The surface this nanobody covered was a short helix and its neighboring loops, with an acidic face beside a small nonpolar patch, on a pyridoxamine 5'-phosphate oxidase N-terminal domain-containing protein. All structures and binding effects here were computed, not measured.

Target sequence: MKDHVHKSGEKRHWRILNELPQDVLEAWCKPEKAINPVAIVATVDSDGYPRTAPFGSFRVVTPRLLRLISFRHHDTYKNLSRDGRVMVALVSPPDIAVSIRGHARIVREKMHTDERYAVVDIDVEEVKNDMVRTVAIESAITISAWEEFREWFNASLSEVEEM

Starting nanobody: QVQLQESGGGLVQAGGSLRLSCAVSGIEVGDAANYWYRQAPGKQRELVAIILSVGIAIYADSAKGRFTISRDNTKNTVYLQMDNLKPEDTAVYYCNAGGDNDGYWGQGTQVTVSS

Structure prediction before any mutation:
């Protein structure tokens, strides 16, 4: 297949980077208190099998540092407490599909807002471009909070954004 | 052709301030993420600050609370206001549009902070 020179700069040509590139930052550095789009985080179960979970709390702190809120009684938290290896999938329109290899650290075991939840940082080690050329991404994963949880989301997200 | 030109560097005493400017031509500053990096002798280049096209700013830990990145679209210029400067801030400062490996680079401006 021919190597194609960029027209208008629409196509990404990088394959592997050690930090989040510009187009990922623009899409995933979310407004304050935003829960969308939702990231998928993979962790390692005790038997070595991969496990995934969605995170609307996902935040980009810097191009090499990510942050999220984890419920302390879920498998993802238990996995991260045992084995910090993670992969993060970010998928959003029109052409972002990346996997981020990183190492997780629990930086606050019990949140001030709600002690059932912890704050996890992920040190970015590798960002791989997984976007294929044959399709466009139509939408990201989006969620809406039930009304009775809006204040909880606002408070918990404020705690991590102020850190 | 895209060109970036830094200015505003110089010698300053510890605790002082400098404002760096990055004049951009060939693209609109508001259409890309704009970065400031720095590199001290014998050290790897490190991120200082980013301003995204949507206006969100990101800072390295060393810059938080002391440095402010901003953009003036009418002058097509990106700024880095550096306050409470420390000798550790001594470096060549580079502006960049579009990111480390794929973006456009300026030539750099020297900032020297004496104690």
């Amino acid at each position: 297949m021919k190597d194609h020179v960029h027209k208008s700069g629409e196509k990404r040509h990088w394959r592997i980077l050690n930090e989040l590139p510009q187009d990922v930052l623009e899409a995933w550095c979310k407004p304050e208190k935003a829960i969308n789009p939702v990231a998928i985080v993979a962790t390692v179960d005790s038997d070595g099998y991969p496990r995934t979970a969605p995170f609307g709390s996902f935040r980009v702190v810097t191009p090499r540092l990510l942050r999220l809120i984890s419920f302390r009684h879920h498998d993802t938290y238990k996995n991260l407490s045992r084995d910090g290896r993670v992969m993060v999938a970010l998928v959003s329109p029109p052409d972002i599909a990346v996997s981020i290899r990183g190492h997780a650290r629990i930086v606050r075991e019990k949140m001030h807002t709600d002690e059932r939840y912890a704050v996890v940082d992920i040190d970015v080690e590798e960002v791989k471009n997984d976007m294929v050329r044959t399709v466009a991404i139509e939408s990201a994963i989006t969620i809406s909070a039930w009304e009775e949880f809006r204040e909880w989301f606002n408070a918990s997200l404020s705690e991590v954004e102020e850190m | 052709q895209v060109q970036l030109q830094e200015s505003g560097g110089g010698l300053v005493q510890a605790g002082g301030s400098l404002r760096l400017s990055c004049a951009v031509s060939g693209i609109e500053v508001g259409d890309a993420a704009n970065y400031w990096y720095r590199q001290a002798p014998g050290k790897q280049r490190e991120l200082v600050a980013i301003i995204l096209s949507v206006g969100i700013a990101i800072y390295a830990d060393s810059a938080k609370g002391r440095f402010t990145i901003s953009r003036d679209n009418t002058k097509n210029t990106v700024y880095l206001q550096m306050d409470n400067l420390k000798p550790e801030d001594t470096a060549v400062y580079y502006c960049n549009a579009g990111g480390d490996n794929d973006g456009y680079w300026g030539q750099g401006t020297q900032v020297t902070v004496s104690s």

Numbering runs sequentially along each chain, without an antibody scheme. Initially, the binder's CDR2 lay across target Leu25, Glu26 and Cys29, binder Leu47 and Ile50 rested on target Pro63, and binder Ala33 held target Gln22. Every mutation below was in the binder.

The first variant, p.Ile50Arg, replaced the CDR2 residue resting on target Pro63. It was flagged for a large predicted affinity loss. No reliable pose emerged, probably because a long, charged side chain suited this nonpolar contact poorly.

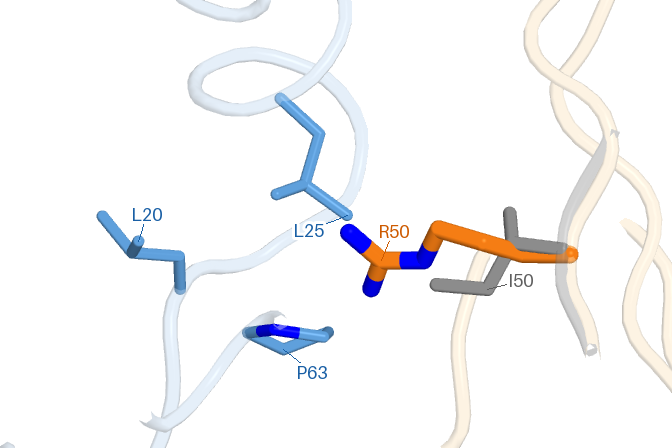
p.Ile50Arg overlaid on the earlier pose near target Leu20, Leu25 and Pro63, with the old side chain gray, the new one orange and target residues blue. The close-ups each come from a single predicted structure, whose polar contacts are dashed; a bond that most other predictions lack is treated as absent in the text.

In CDR2, p.Val54Lys changed a valine that only grazed target Glu26. It outperformed the starting design in the prediction and became the current lead. Lys54 hydrogen-bonded to the backbone of Glu26, suggesting that its extra reach and donor group mattered.

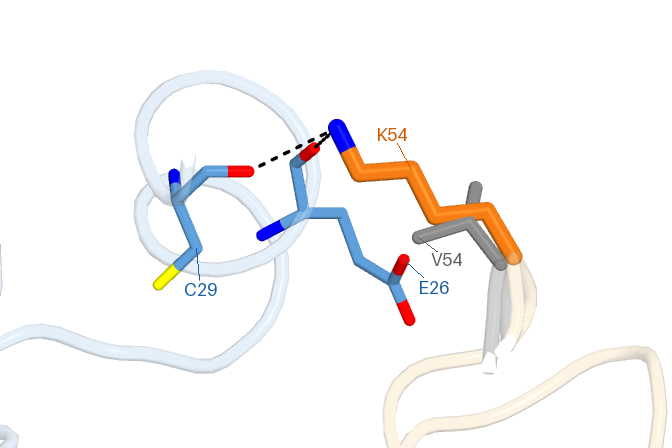
p.Val54Lys beside target Glu26 and Cys29.

Next came p.Asp31Ser + p.Ala33Gly + p.Ser53Asn + p.Ile56Lys. In CDR1, Asp31 had no lasting contact, while Ala33 packed against and hydrogen-bonded to target Gln22. In CDR2, Ser53 bonded to target Glu26 through both backbone and side chain, and Ile56 brushed target Cys29 and Lys30. The expected effect on affinity was strongly detrimental. Lys56 packed against Cys29 and bonded to the Lys30 backbone, but Gly33 nearly let go of Gln22 and Asn53 lost the side-chain bond to Glu26. Those losses may have outweighed the gain, though no single mutation could be blamed.

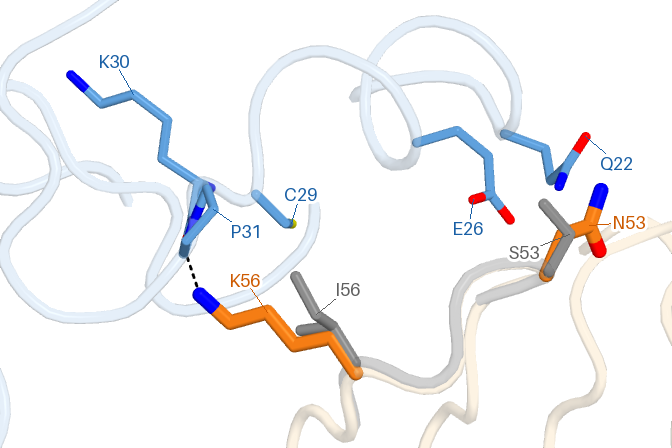
p.Ser53Asn and p.Ile56Lys with target Gln22, Glu26, Cys29, Lys30 and Pro31.

With p.Gly99Lys, a CDR3 glycine lacking steady target contact acquired a side chain. The prediction flagged a possible affinity gain, and this became the current lead. The pose shifted: the backbones of Lys99 and Gly98 bonded to target Gln22, while binder Asn101 packed against target Pro21 and bonded to the Gln22 backbone. Since the lysine bonded through its main chain, the benefit plausibly came from reshaping the loop.

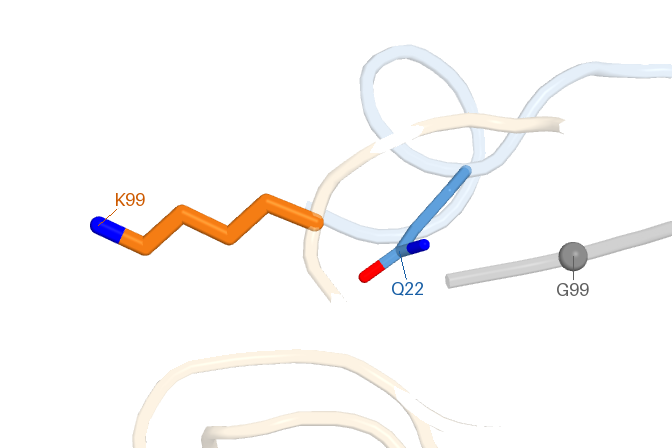
p.Gly99Lys near target Gln22, with the old binder overlaid on the new pose.

p.Ser53Thr added a methyl group to the serine bonded to target Glu26. It was predicted to underperform the current lead. Thr53 kept both bonds and added packing, but binder Asn101 lost its hold on target Pro21 and Gln22. The cost seemed to lie in how CDR3 sat in this design.

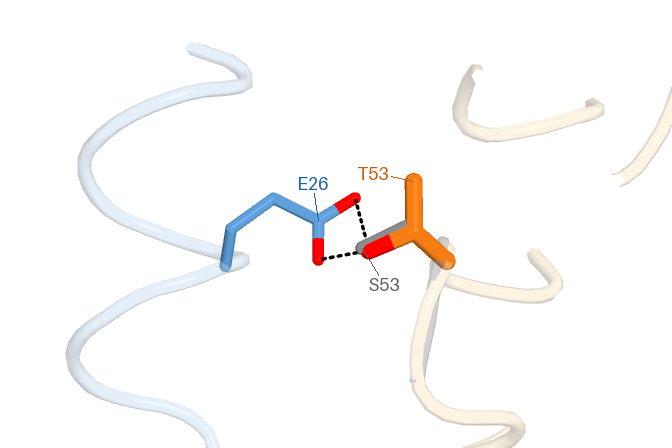
p.Ser53Thr against target Glu26.

The set p.Ala32Asp + p.Leu52Phe + p.Lys54Pro + p.Tyr59Leu spanned CDR1 and CDR2. Ala32 had skimmed target Gln22 and Glu26, and Tyr59 target Val61 and Thr62. Leu52 packed against target Leu25, Glu26 and Cys29, and Lys54 bonded to the backbones of the latter two. The computed effect was severely detrimental, with no dependable pose. Proline cannot donate lysine's hydrogen bonds and phenylalanine may have crowded the helix, but neither was tested alone.

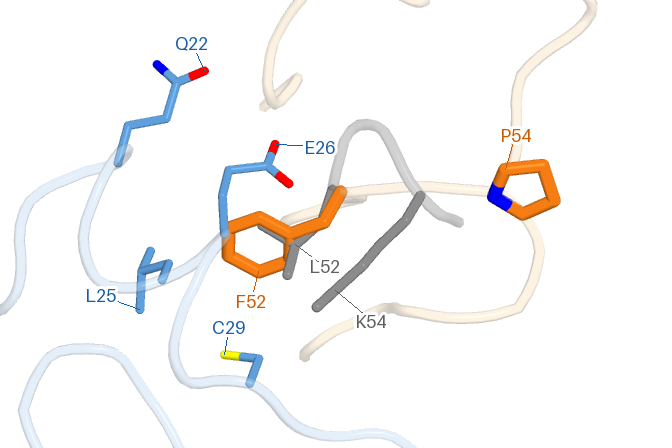
p.Leu52Phe and p.Lys54Pro overlaid on the earlier pose, with target Gln22, Leu25, Glu26 and Cys29.

p.Asp100Asn neutralized a CDR3 residue at the fringe of target Gln22. It was flagged for a possible affinity loss. Asn100 remained marginal, while the backbones of binder Ala33 and Gly98 lost their bonds to Gln22. Its own contacts did not explain why.

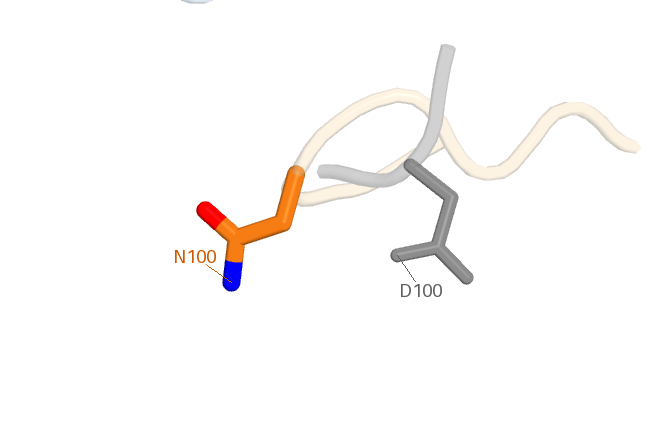
p.Asp100Asn, with no target residue near enough to draw.

Another variant combined p.Ala32Pro + p.Tyr35Leu + p.Ile56Thr + p.Gly98Trp. Ala32 and Tyr35 had lightly touched the target helix around Gln22, Ile56 packed against target Cys29, and the Gly98 backbone bonded to Gln22. Its predicted standing was far below the current lead. No convincing pose was found. A bulky tryptophan, a stiffened CDR1 or weaker nonpolar packing could each have contributed.

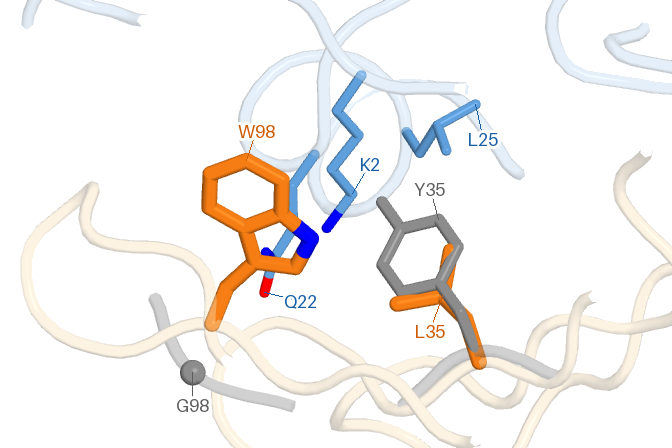
p.Gly98Trp and p.Tyr35Leu overlaid on the earlier pose, near target Lys2, Gln22 and Leu25.

p.Leu52Phe + p.Lys54Thr + p.Gly98Arg + p.Gly99's replacement residue, changed by p.Lys99Leu, altered both CDR2 and CDR3. Leu52 and Lys54 had held the target around Glu26 and Cys29, and the backbones of Gly98 and Lys99 had bonded to target Gln22. The expected effect was very detrimental, and the model could not place the binder reliably. Disturbing both anchors at once was a likely cause. Phe52 had now appeared in two such sets, which made it suspect without isolating it.

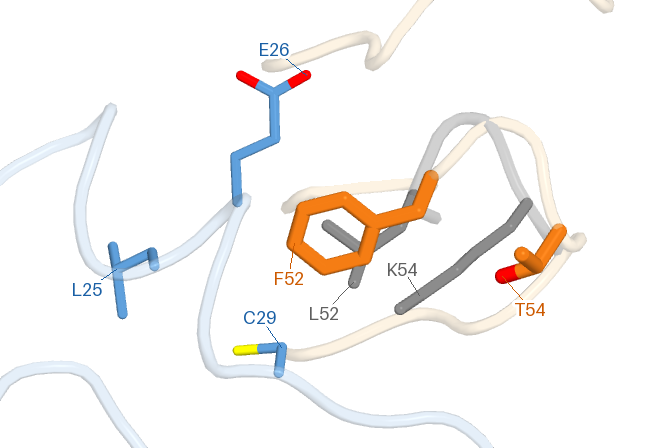
p.Leu52Phe and p.Lys54Thr with target Leu25, Glu26 and Cys29.

p.Ser53Arg put a positive charge in place of the hydroxyl bonded to target Glu26. The prediction flagged a possible affinity loss. Arg53 formed a salt bridge with Glu26 and kept the backbone bond, but the pose shifted and binder Asn101 released target Pro21 and Gln22. The charge pair apparently did not repay the disturbance.

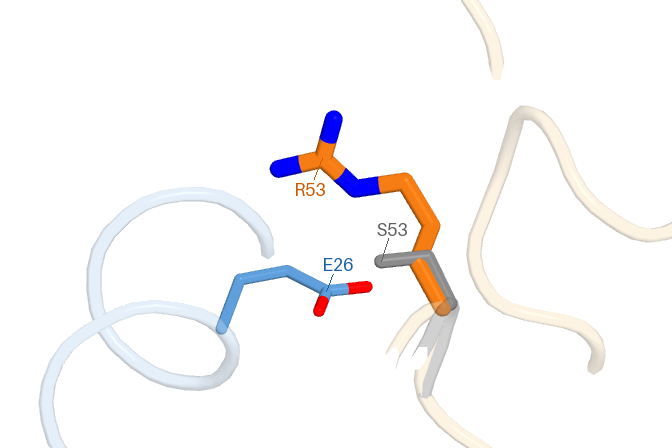
p.Ser53Arg beside target Glu26.

p.Ile58Leu rearranged a CDR2 side chain lying against target Cys29 and Thr62. It roughly matched the current lead in the prediction and was not carried forward. Leu58 kept only the Cys29 contact, suggesting that touching Thr62 mattered little.

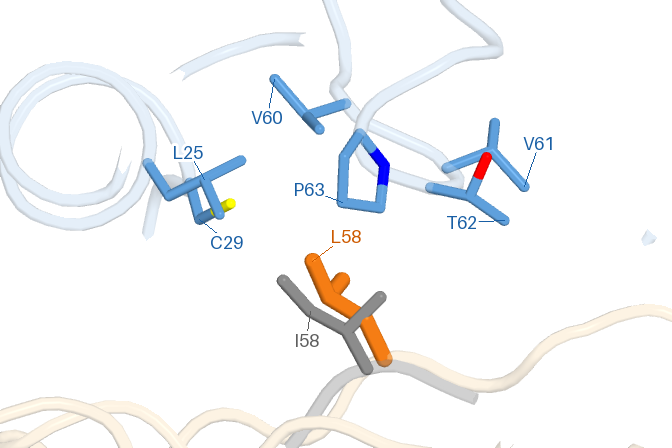
p.Ile58Leu among target Leu25, Cys29, Val60, Val61, Thr62 and Pro63.

On its own, p.Asp31Ser changed a CDR1 residue with no persistent target contact. Its expected effect on affinity was detrimental. Ser31 made no steady contact either, yet the pose moved and binder Asn101 again lost target Pro21 and Gln22. The effect was presumably indirect.

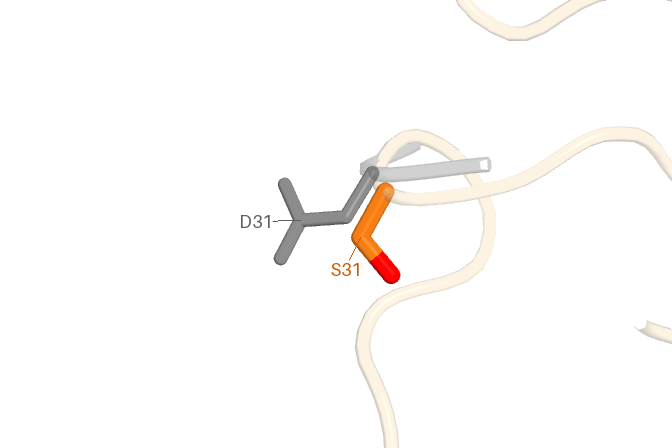
p.Asp31Ser, with no target residue close enough to show.

In p.Ser53Gly + p.Lys54Arg + p.Tyr59Ala + p.Asn101Asp, the original Ser53 and Lys54 had bonded to target Glu26, Tyr59 had brushed target Val61 and Thr62, and Asn101 had held target Pro21 and Gln22. This was flagged for a large predicted affinity loss, with no trustworthy pose. Glycine lacks serine's hydroxyl and aspartate lacks asparagine's side-chain donor, so lost hydrogen bonds were a plausible shared cause.

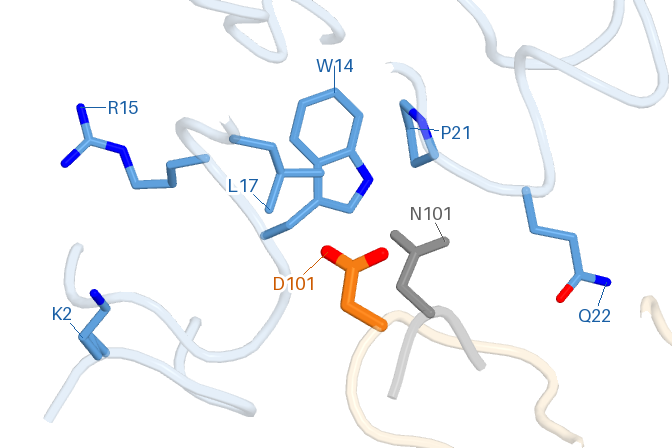
p.Asn101Asp near target Trp14, Arg15, Leu17, Pro21 and Gln22.

The combination p.Asp31Ser + p.Ser53Thr + p.Gly98Gln + p.Asp100Asn involved all three CDRs. Asp31 had no steady partner, Ser53 bonded to target Glu26, the Gly98 backbone bonded to target Gln22, and Asp100 only grazed Gln22. It was predicted to outperform the current lead and replaced it.

Thr53 kept both Glu26 bonds and added packing, and Gln98 packed against Gln22. In a shifted pose, Asn100 met target Lys11 and formed a backbone-to-backbone bond with target Arg12. Binder Asn101 bonded to the Arg12 backbone, and binder Asp102 packed against that arginine. In exchange, Ala33 left Gln22 and Asn101 left Pro21. Three of these mutations had each fared worse alone, so the gain probably depended on context. p.Gly98Gln was never tested singly and could not take sole credit.

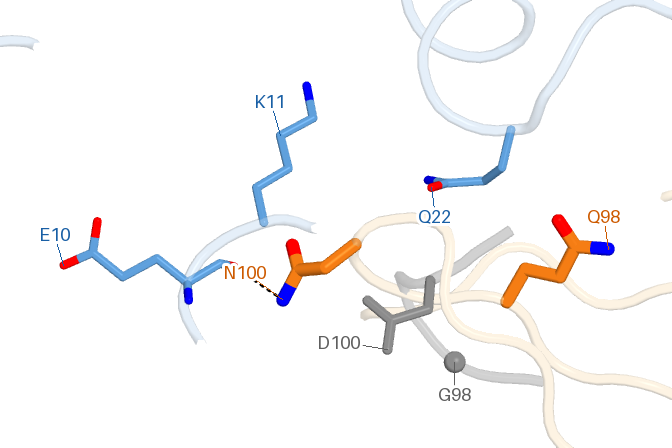
p.Asp100Asn and p.Gly98Gln with target Glu10, Lys11 and Gln22.

p.Gln98Glu swapped the CDR3 amide packed against target Gln22 for a similarly shaped acid. The computed effect was strongly detrimental, so the current lead stayed. Glu98 still packed against Gln22, leaving no contact change to explain the drop. A negative charge may have been unwelcome near this acidic helix.

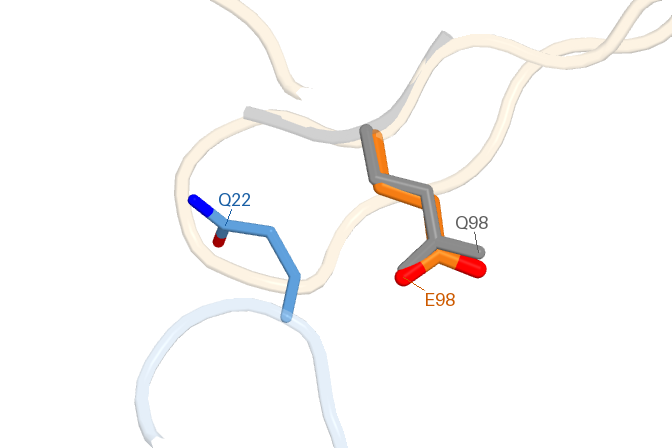
p.Gln98Glu against target Gln22.

The best design overall carried p.Asp31Ser + p.Ser53Thr + p.Val54Lys + p.Gly98Gln + p.Gly99Lys + p.Asp100Asn. It was predicted to bind far better than the start, with a confidently modelled interface.

Final nanobody: QVQLQESGGGLVQAGGSLRLSCAVSGIEVGSAANYWYRQAPGKQRELVAIILTKGIAIYADSAKGRFTISRDNTKNTVYLQMDNLKPEDTAVYYCNAQKNNDGYWGQGTQVTVSS

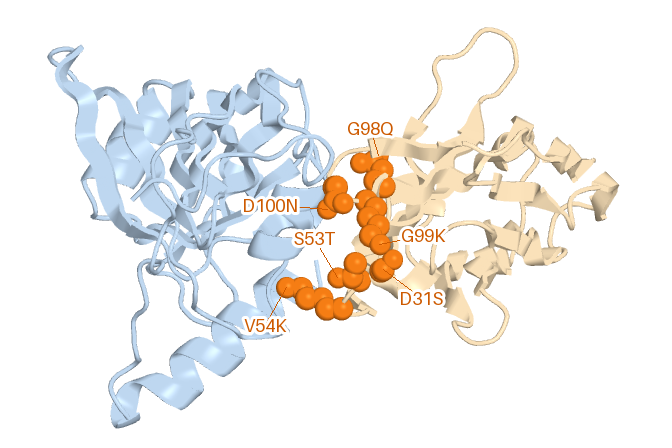
The final complex, with the target pale blue, the binder pale orange and the mutated side chains as orange spheres.

For this target, the predictions favored aliphatic side chains at binder positions 47 and 50 against target Pro63, and at 52, 56 and 58 around target Cys29. They favored a small hydroxyl residue at 53 for target Glu26, with serine or threonine preferred depending on context, and lysine at 54 to reach the Glu26 and Cys29 backbones. In CDR3, they favored neutral glutamine at 98 against target Gln22 and lysine at 99, probably for loop shape. Asparagines at 100 and 101, with Asp102, then covered target Lys11, Arg12, Trp14 and Asp23. The predictions disfavored arginine at 50 or 53, glutamate at 98, and local gains that cost CDR3 its grip elsewhere.